Engineer: The target is an HTH deoR-type domain-containing protein from Lactobacillales.

Target sequence: MAESRLFRILYLLLEKGSTTAPELARLFEVSVRTIYRDIERLSMAGIPLYSIPGKTGGIFLMKDFVLELIFFKLRK

Starting minibinder: SPPPTFDLSEDQEELAARMIPITIRALANGETDVEEMMRRAAEESGLDLSEDLLQYMINNGKEFVEKALLNQ

A model of the two together, with the target as the first chain:
Amino acid sequence: MAESRLFRILYLLLEKGSTTAPELARLFEVSVRTIYRDIERLSMAGIPLYSIPGKTGGIFLMKDFVLELIFFKLRK
Amino acid sequence: SPPPTFDLSEDQEELAARMIPITIRALANGETDVEEMMRRAAEESGLDLSEDLLQYMINNGKEFVEKALLNQ
């Protein structure tokens, strides 16, 4: 369950580029604290994420990275 | 020995990028066989890779999944 949620969050970020912790918490029926823990796990695994606090903030996937390089290590 | 160097055409790079969301979706659905899901993703994206390159990608994908699941 937690493992599936982790990859579901990653898939959503790959599709949309950003989301918010409250939106994810509501979607997956967990606390916001749990969502931030998931985001930290993704970041520690090498996914280039960042957070902007506030009502207009969110959780963002950095667009400058080539995900093939991070996920498959294909860049020379 | 030095790490392998792989030259992909621009078309192959684009197709390889398509493998990532396919593979992540399979993981999100609870699939556990990373090699099988990545081979399937390569077929679905239309990517035709040498076996050496595909195996290199599979090994790196397994490493990523292990890191994501075992982080503390």
């Amino acid at each position: 369950m937690a493992e599936s949620r982790l990859f579901r969050i990653l898939y959503l970020l790959l599709e949309k580029g950003s989301t918010t912790a409250p939106e994810l918490a509501r979607l997956f029926e967990v606390s916001v604290r749990t969502i931030y823990r998931d985001i930290e796990r993704l970041s520690m695994a090498g996914i280039p994420l960042y957070s902007i606090p506030g009502k207009t903030g969110g959780i963002f996937l950095m667009k400058d990275f080539v995900l093939e390089l991070i996920f498959f290590k294909l860049r020379k | 020995s030095p790490p392998p160097t792989f030259d992909l055409s621009e078309d192959q790079e684009e197709l390889a990028a398509r493998m990532i969301p396919i593979t992540i979706r399979a993981l999100a659905n609870g699939e556990t066989d990373v090699e099988e899901m990545m081979r399937r993703a390569a077929e679905e994206s239309g990517l035709d890779l040498s076996e050496d390159l595909l195996q290199y990608m599979i090994n790196n994908g397994k490493e990523f999944v292990e890191k994501a699941l075992l982080n503390q």

Analyst: All structures and effects on binding here are computed predictions, plausible but unmeasured.

Engineer: How does p.Asp7Pro/p.Asn60Glu/p.Phe64Trp/p.Leu69Ile in the binder affect the bound state?

Analyst: It is predicted to be greatly destabilised, so the starting design stays the parent. There, binder Asn60 hydrogen-bonds to the backbone of target Phe72, and binder Phe64 rests against target Leu10, Ala45, Ile47 and Phe71. The variant has no reliable placement, and no single substitution can be blamed.

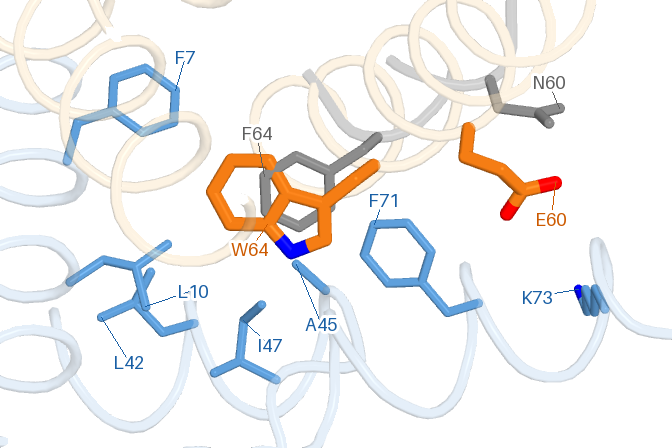
Binder p.Phe64Trp/p.Asn60Glu near target Leu10, Phe71 and Lys73, with old side chains gray, new ones orange and target residues blue. Each close-up shows one of several predicted models, with close polar atoms joined by dashes; the discussion ignores those that don't recur across predictions.

Engineer: How does p.Ile24Pro/p.Arg25Lys/p.Lys67Gln/p.Leu69Ile compare with the parent in affinity?

Analyst: It is predicted to fall far short, with no trustworthy complex. The parent's Ile24 meets target Leu10, Tyr11, Leu14 and Phe71. Proline could disrupt both that packing and the binder's first helix, though the other substitutions may contribute.

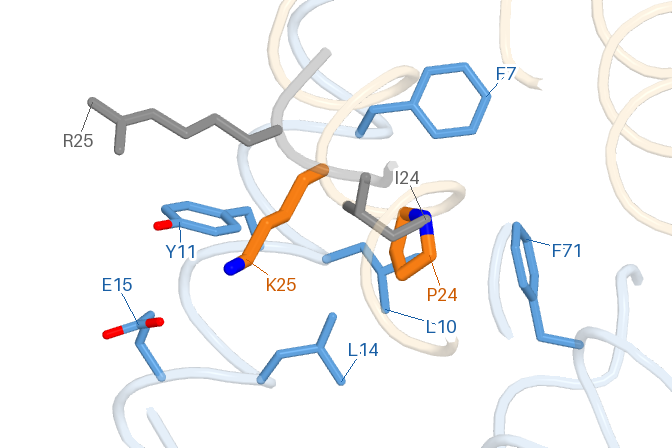
Binder p.Ile24Pro/p.Arg25Lys, laid onto the parent's pose, near target Leu10, Tyr11 and Leu14.

Engineer: I'm deciding whether to order p.Ala28Lys. Does it bind better or worse?

Analyst: Much worse, by prediction. Binder Ala28 lies against target Phe7 and Arg8, and its backbone hydrogen-bonds to target Ser4. The variant's placement is uncertain, but a long, positive side chain probably fits poorly beside that arginine.

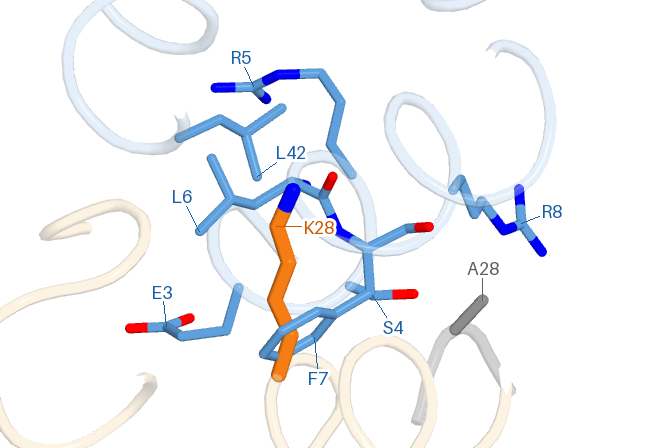
Binder p.Ala28Lys, laid onto the parent's pose, near target Ser4, Phe7 and Arg8.

Engineer: How would binding shift with p.Ala68Val?

Analyst: It is expected to strengthen, and this variant becomes the parent. Alanine, in the binder's third helix, reaches only target Phe7. Valine adds target Leu6 and Ala45, while binder Phe64 gives up the latter. The extra methyl groups seem to fill spare hydrophobic space.

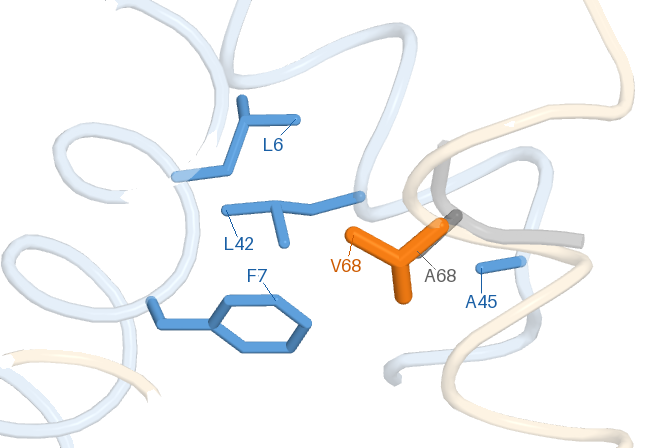
Binder p.Ala68Val near target Leu6, Phe7 and Ala45.

Engineer: Is p.Phe6Leu/p.Met19Arg/p.Leu27Asn/p.Asn60Gly deleterious to binding?

Analyst: Yes, severely in the prediction, which finds no convincing arrangement. Binder Met19 and Leu27 cover target Phe72 and Phe7 respectively, and polar replacements probably suit those rings poorly. Glycine also removes the hydrogen-bonding side chain of binder Asn60. These effects cannot be separated.

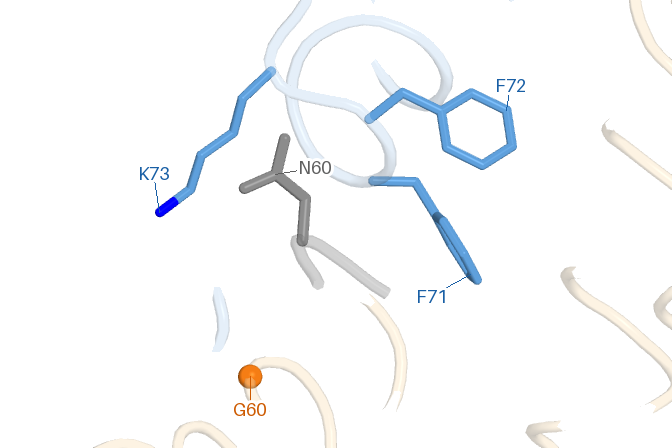
Binder p.Asn60Gly, laid onto the parent's pose, near target Phe71, Phe72 and Lys73.

Engineer: Classify p.Glu13Arg/p.Ile20Leu/p.Asn71Gln as affinity-enhancing, affinity-reducing or neutral.

Analyst: Strongly affinity-reducing, as modelled. Of these binder residues, only Ile20 is well engaged in the parent, against target Leu67, Glu68 and Phe72. Leucine's different branching might matter, but without a dependable structure the cause is open.

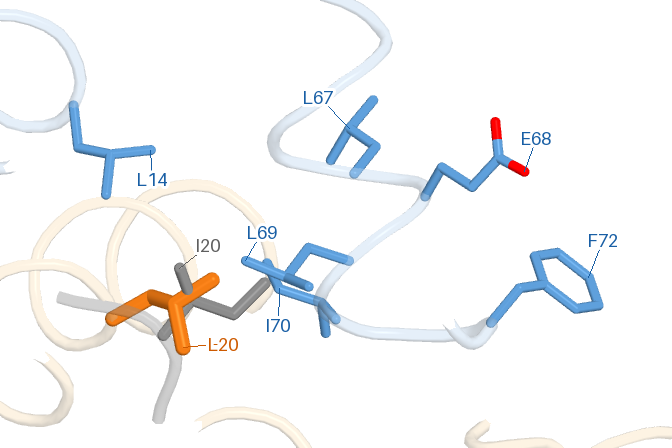
Binder p.Ile20Leu near target Leu67, Glu68 and Phe72.

Engineer: What does p.Ala17Arg/p.Ala28Gly/p.Phe64Met do to the bound state?

Analyst: Its predicted stability is about the same, so the parent stays. Binder Arg17 gains a salt bridge to target Glu68, and the backbone of binder Gly28 bonds to target Arg8. Binder Met64 trades target Leu10 and Ile47 for Phe7. Gains and losses may cancel.

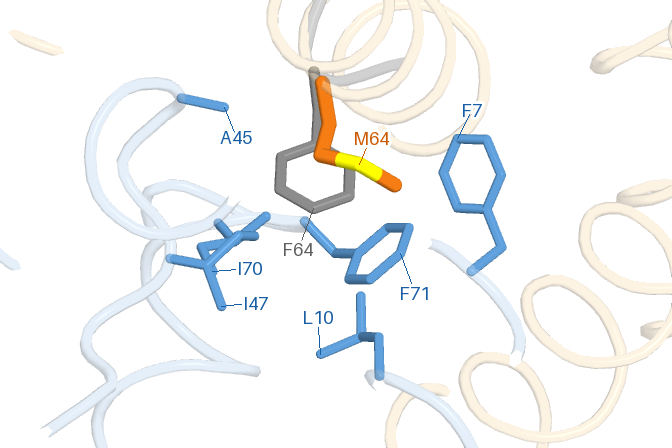
Binder p.Phe64Met near target Phe7, Leu10, Ile47 and Ile70.

Engineer: How does the affinity of p.Phe6Lys/p.Ile24Met/p.Met38Leu compare with the parent's?

Analyst: It is computed to be far lower, with the binder's position unresolved. The parent's Ile24 sits on the target patch around Leu10 and Tyr11, and its Met38, in the second helix, meets target Phe71 and Phe72. Reshaping either contact could hurt, as could charging binder loop position 6.

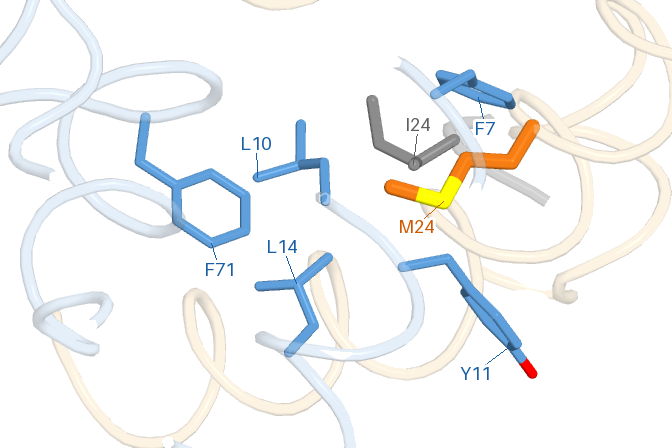
Binder p.Ile24Met near target Leu10, Tyr11 and Leu14.

Engineer: Would p.Ala17Arg/p.Pro21Leu/p.Ala28Gly/p.Leu53Glu be a better or worse binder to order?

Analyst: Better; predicted binding improves, making this the parent. Binder Leu21 lies against target Tyr11 and Leu14, where proline only grazes the tyrosine, and binder Arg17 meets target Leu67. Binder Gly28 makes little contact and Glu53 nothing steady. The pose shifts, and binder Tyr56 and Asn60 lose their hydrogen bonds to target Lys73 and Phe72. Leucine plausibly helps both packing and helix formation, but its effect is not isolated.

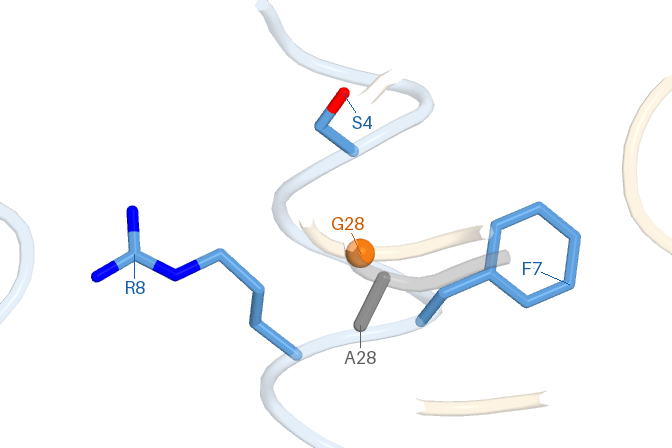
Binder p.Ala28Gly near target Ser4, Phe7 and Arg8.

Engineer: How would binding change with p.Glu13Arg/p.Met57Ala/p.Leu70Ala?

Analyst: It is predicted to strengthen greatly, and all three pass into the new parent. Binder Glu13 has no steady partner, whereas arginine forms salt bridges with target Asp64 and Glu68 and leans on Leu67. Binder Ala57 still touches target Phe71, and binder position 70 stays off the interface. Charge pairing is a likely contributor, although the same arginine does not rescue the earlier variant containing p.Ile20Leu.

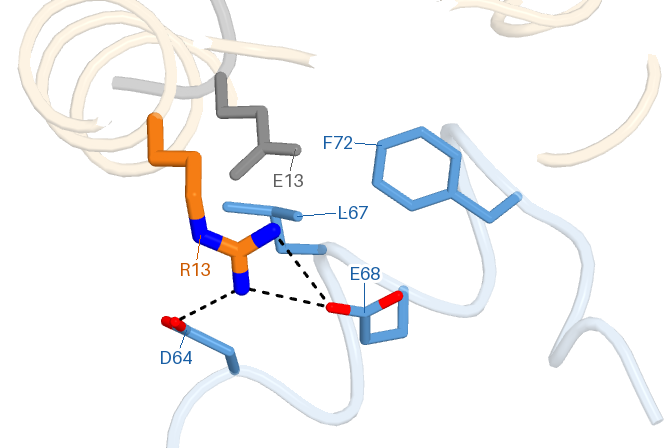
Binder p.Glu13Arg near target Asp64, Leu67 and Glu68.

Engineer: Is p.Gly28His deleterious?

Analyst: Yes, the predicted loss is large. Histidine keeps a backbone hydrogen bond to target Ser4 and adds contact with Phe7 and Arg8, but binder Ile24 loses target Leu10 and Leu14. Bulk here may lever the first helix out of its fit.

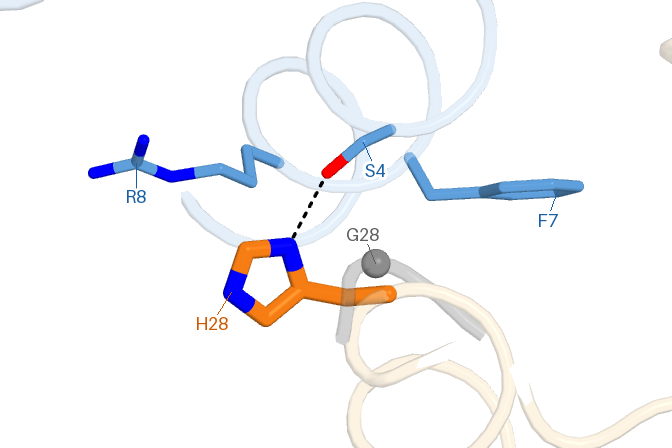
Binder p.Gly28His near target Ser4, Phe7 and Arg8.

Engineer: How would you classify p.Phe64Met alone?

Analyst: As sharply affinity-reducing, by prediction. The binder's ring nestles among target Leu10, Ile47, Val66 and Leu69, while methionine reaches only target Ile70. Hydrogen bonds to target Ser4 and a salt bridge to Lys73 also disappear. This pocket seems to prefer the ring; methionine's earlier tolerance comes with other substitutions and a different pose.

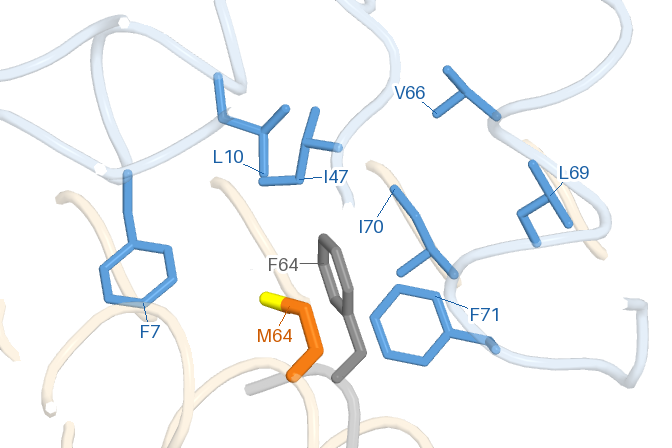
Binder p.Phe64Met near target Leu10, Ile47, Val66, Leu69 and Ile70.

Engineer: How would you characterise the impact of p.Leu8Phe on the bound state?

Analyst: Modelled stability is essentially unaltered, and the parent stays. This binder loop residue keeps target Phe72 and adds Phe71, but binder Arg13 and Ile20 both lose target Leu67, perhaps offsetting the gain.

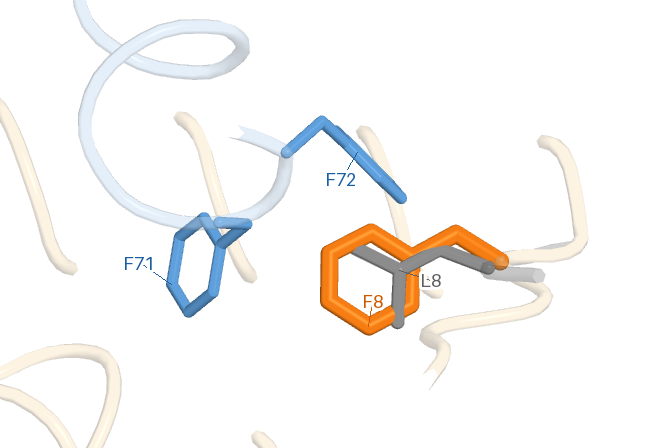
Binder p.Leu8Phe near target Phe71 and Phe72.

Engineer: Where does p.Phe6Tyr/p.Leu27Ala/p.Tyr56Glu stand against the parent?

Analyst: It falls short in predicted affinity. Binder residue 6 moves from target Phe71 and Phe72 to Leu74, binder Ala27 retains target Phe7, and binder Glu56 has no steady partner. The pose shifts, separating binder Arg13 from target Asp64 and Leu67. That may explain the drop, though which substitution causes it is unclear.

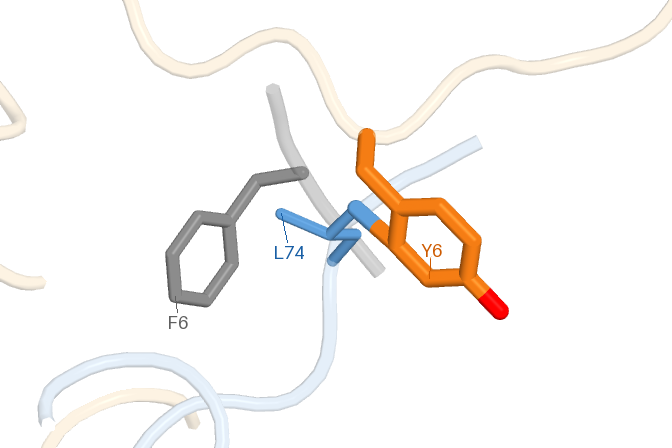
Binder p.Phe6Tyr near target Leu74, with the parent laid onto the new pose.

Engineer: If I order p.Ala16Gly/p.Gly28Glu/p.Asn29Ala/p.Ala57Thr, should I expect better or worse binding?

Analyst: Expect much worse. Binder Glu28 gains a salt bridge to target Arg8, yet binder Ile24 loses target Leu14, echoing the histidine variant. Binder Gly16 also only brushes target Leu67 and Phe71, where alanine sits snugly. Crowding and lost packing could both contribute.

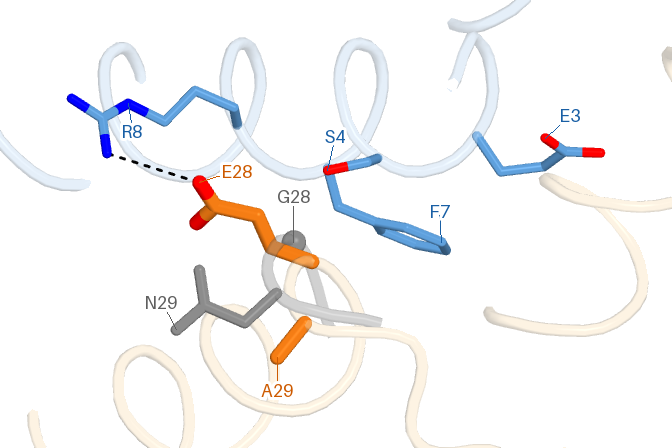
Binder p.Gly28Glu/p.Asn29Ala near target Glu3, Ser4, Phe7 and Arg8.

Engineer: Is p.Arg17Ala/p.Gly28Ala/p.Ala57Leu/p.Val68His deleterious?

Analyst: Yes, heavily as computed, and no credible complex emerges. Alanine cannot keep binder Arg17's salt bridge to target Asp64, and histidine puts a larger, polar ring where binder Val68 meets target Leu6 and Phe7. Either might matter, but neither is tested alone.

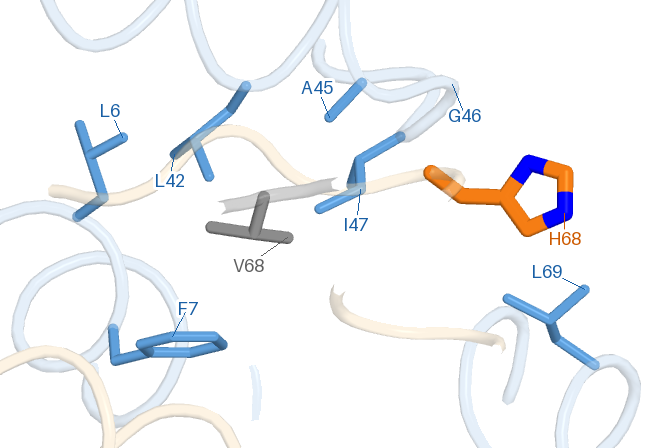
Binder p.Val68His, laid onto the parent's pose, near target Leu6, Phe7 and Ala45.

Engineer: Which design is best overall?

Analyst: The one carrying p.Glu13Arg/p.Ala17Arg/p.Pro21Leu/p.Ala28Gly/p.Leu53Glu/p.Met57Ala/p.Ala68Val/p.Leu70Ala. It is predicted to bind far better than the start, with a confidently modelled interface.

Its sequence: SPPPTFDLSEDQRELARRMILITIRALGNGETDVEEMMRRAAEESGLDLSEDELQYAINNGKEFVEKVLANQ

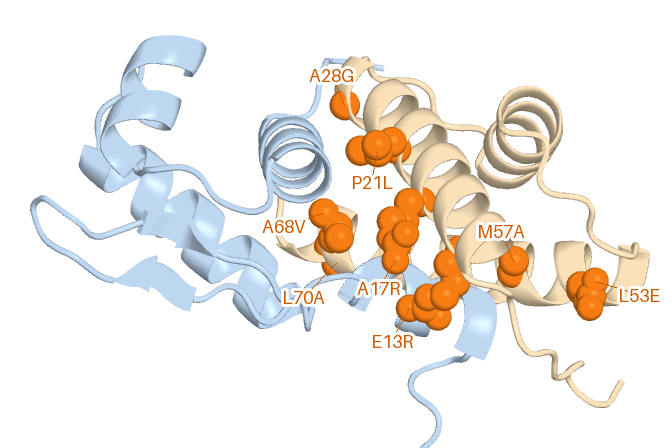
The final complex, with the target pale blue, the binder pale orange and side chains that differ from the start as orange spheres.

Engineer: What does this target want from a binder?

Analyst: The predictions favor hydrophobic packing from the binder's first and third helices. Binder Leu21 and Ile24 cover target Tyr11 and Leu14, binder Leu27 and Val68 flank target Phe7, and binder Ala16, Met19 and Ile20 gather around target Phe71. Single substitutions support valine over alanine at binder position 68, and phenylalanine over methionine at 64, beside target Leu10 and Ile47.

They also favor arginines at binder positions 13 and 17, facing the target's acidic Asp64 and Glu68 patch, although these and Leu21 are supported only in combination. Binder position 28 is best kept tiny, as glycine or alanine, with its backbone near target Ser4. Avoid bulk there, even when it adds contacts. More tentatively, avoid proline within the first helix and polar replacements on the hydrophobic face.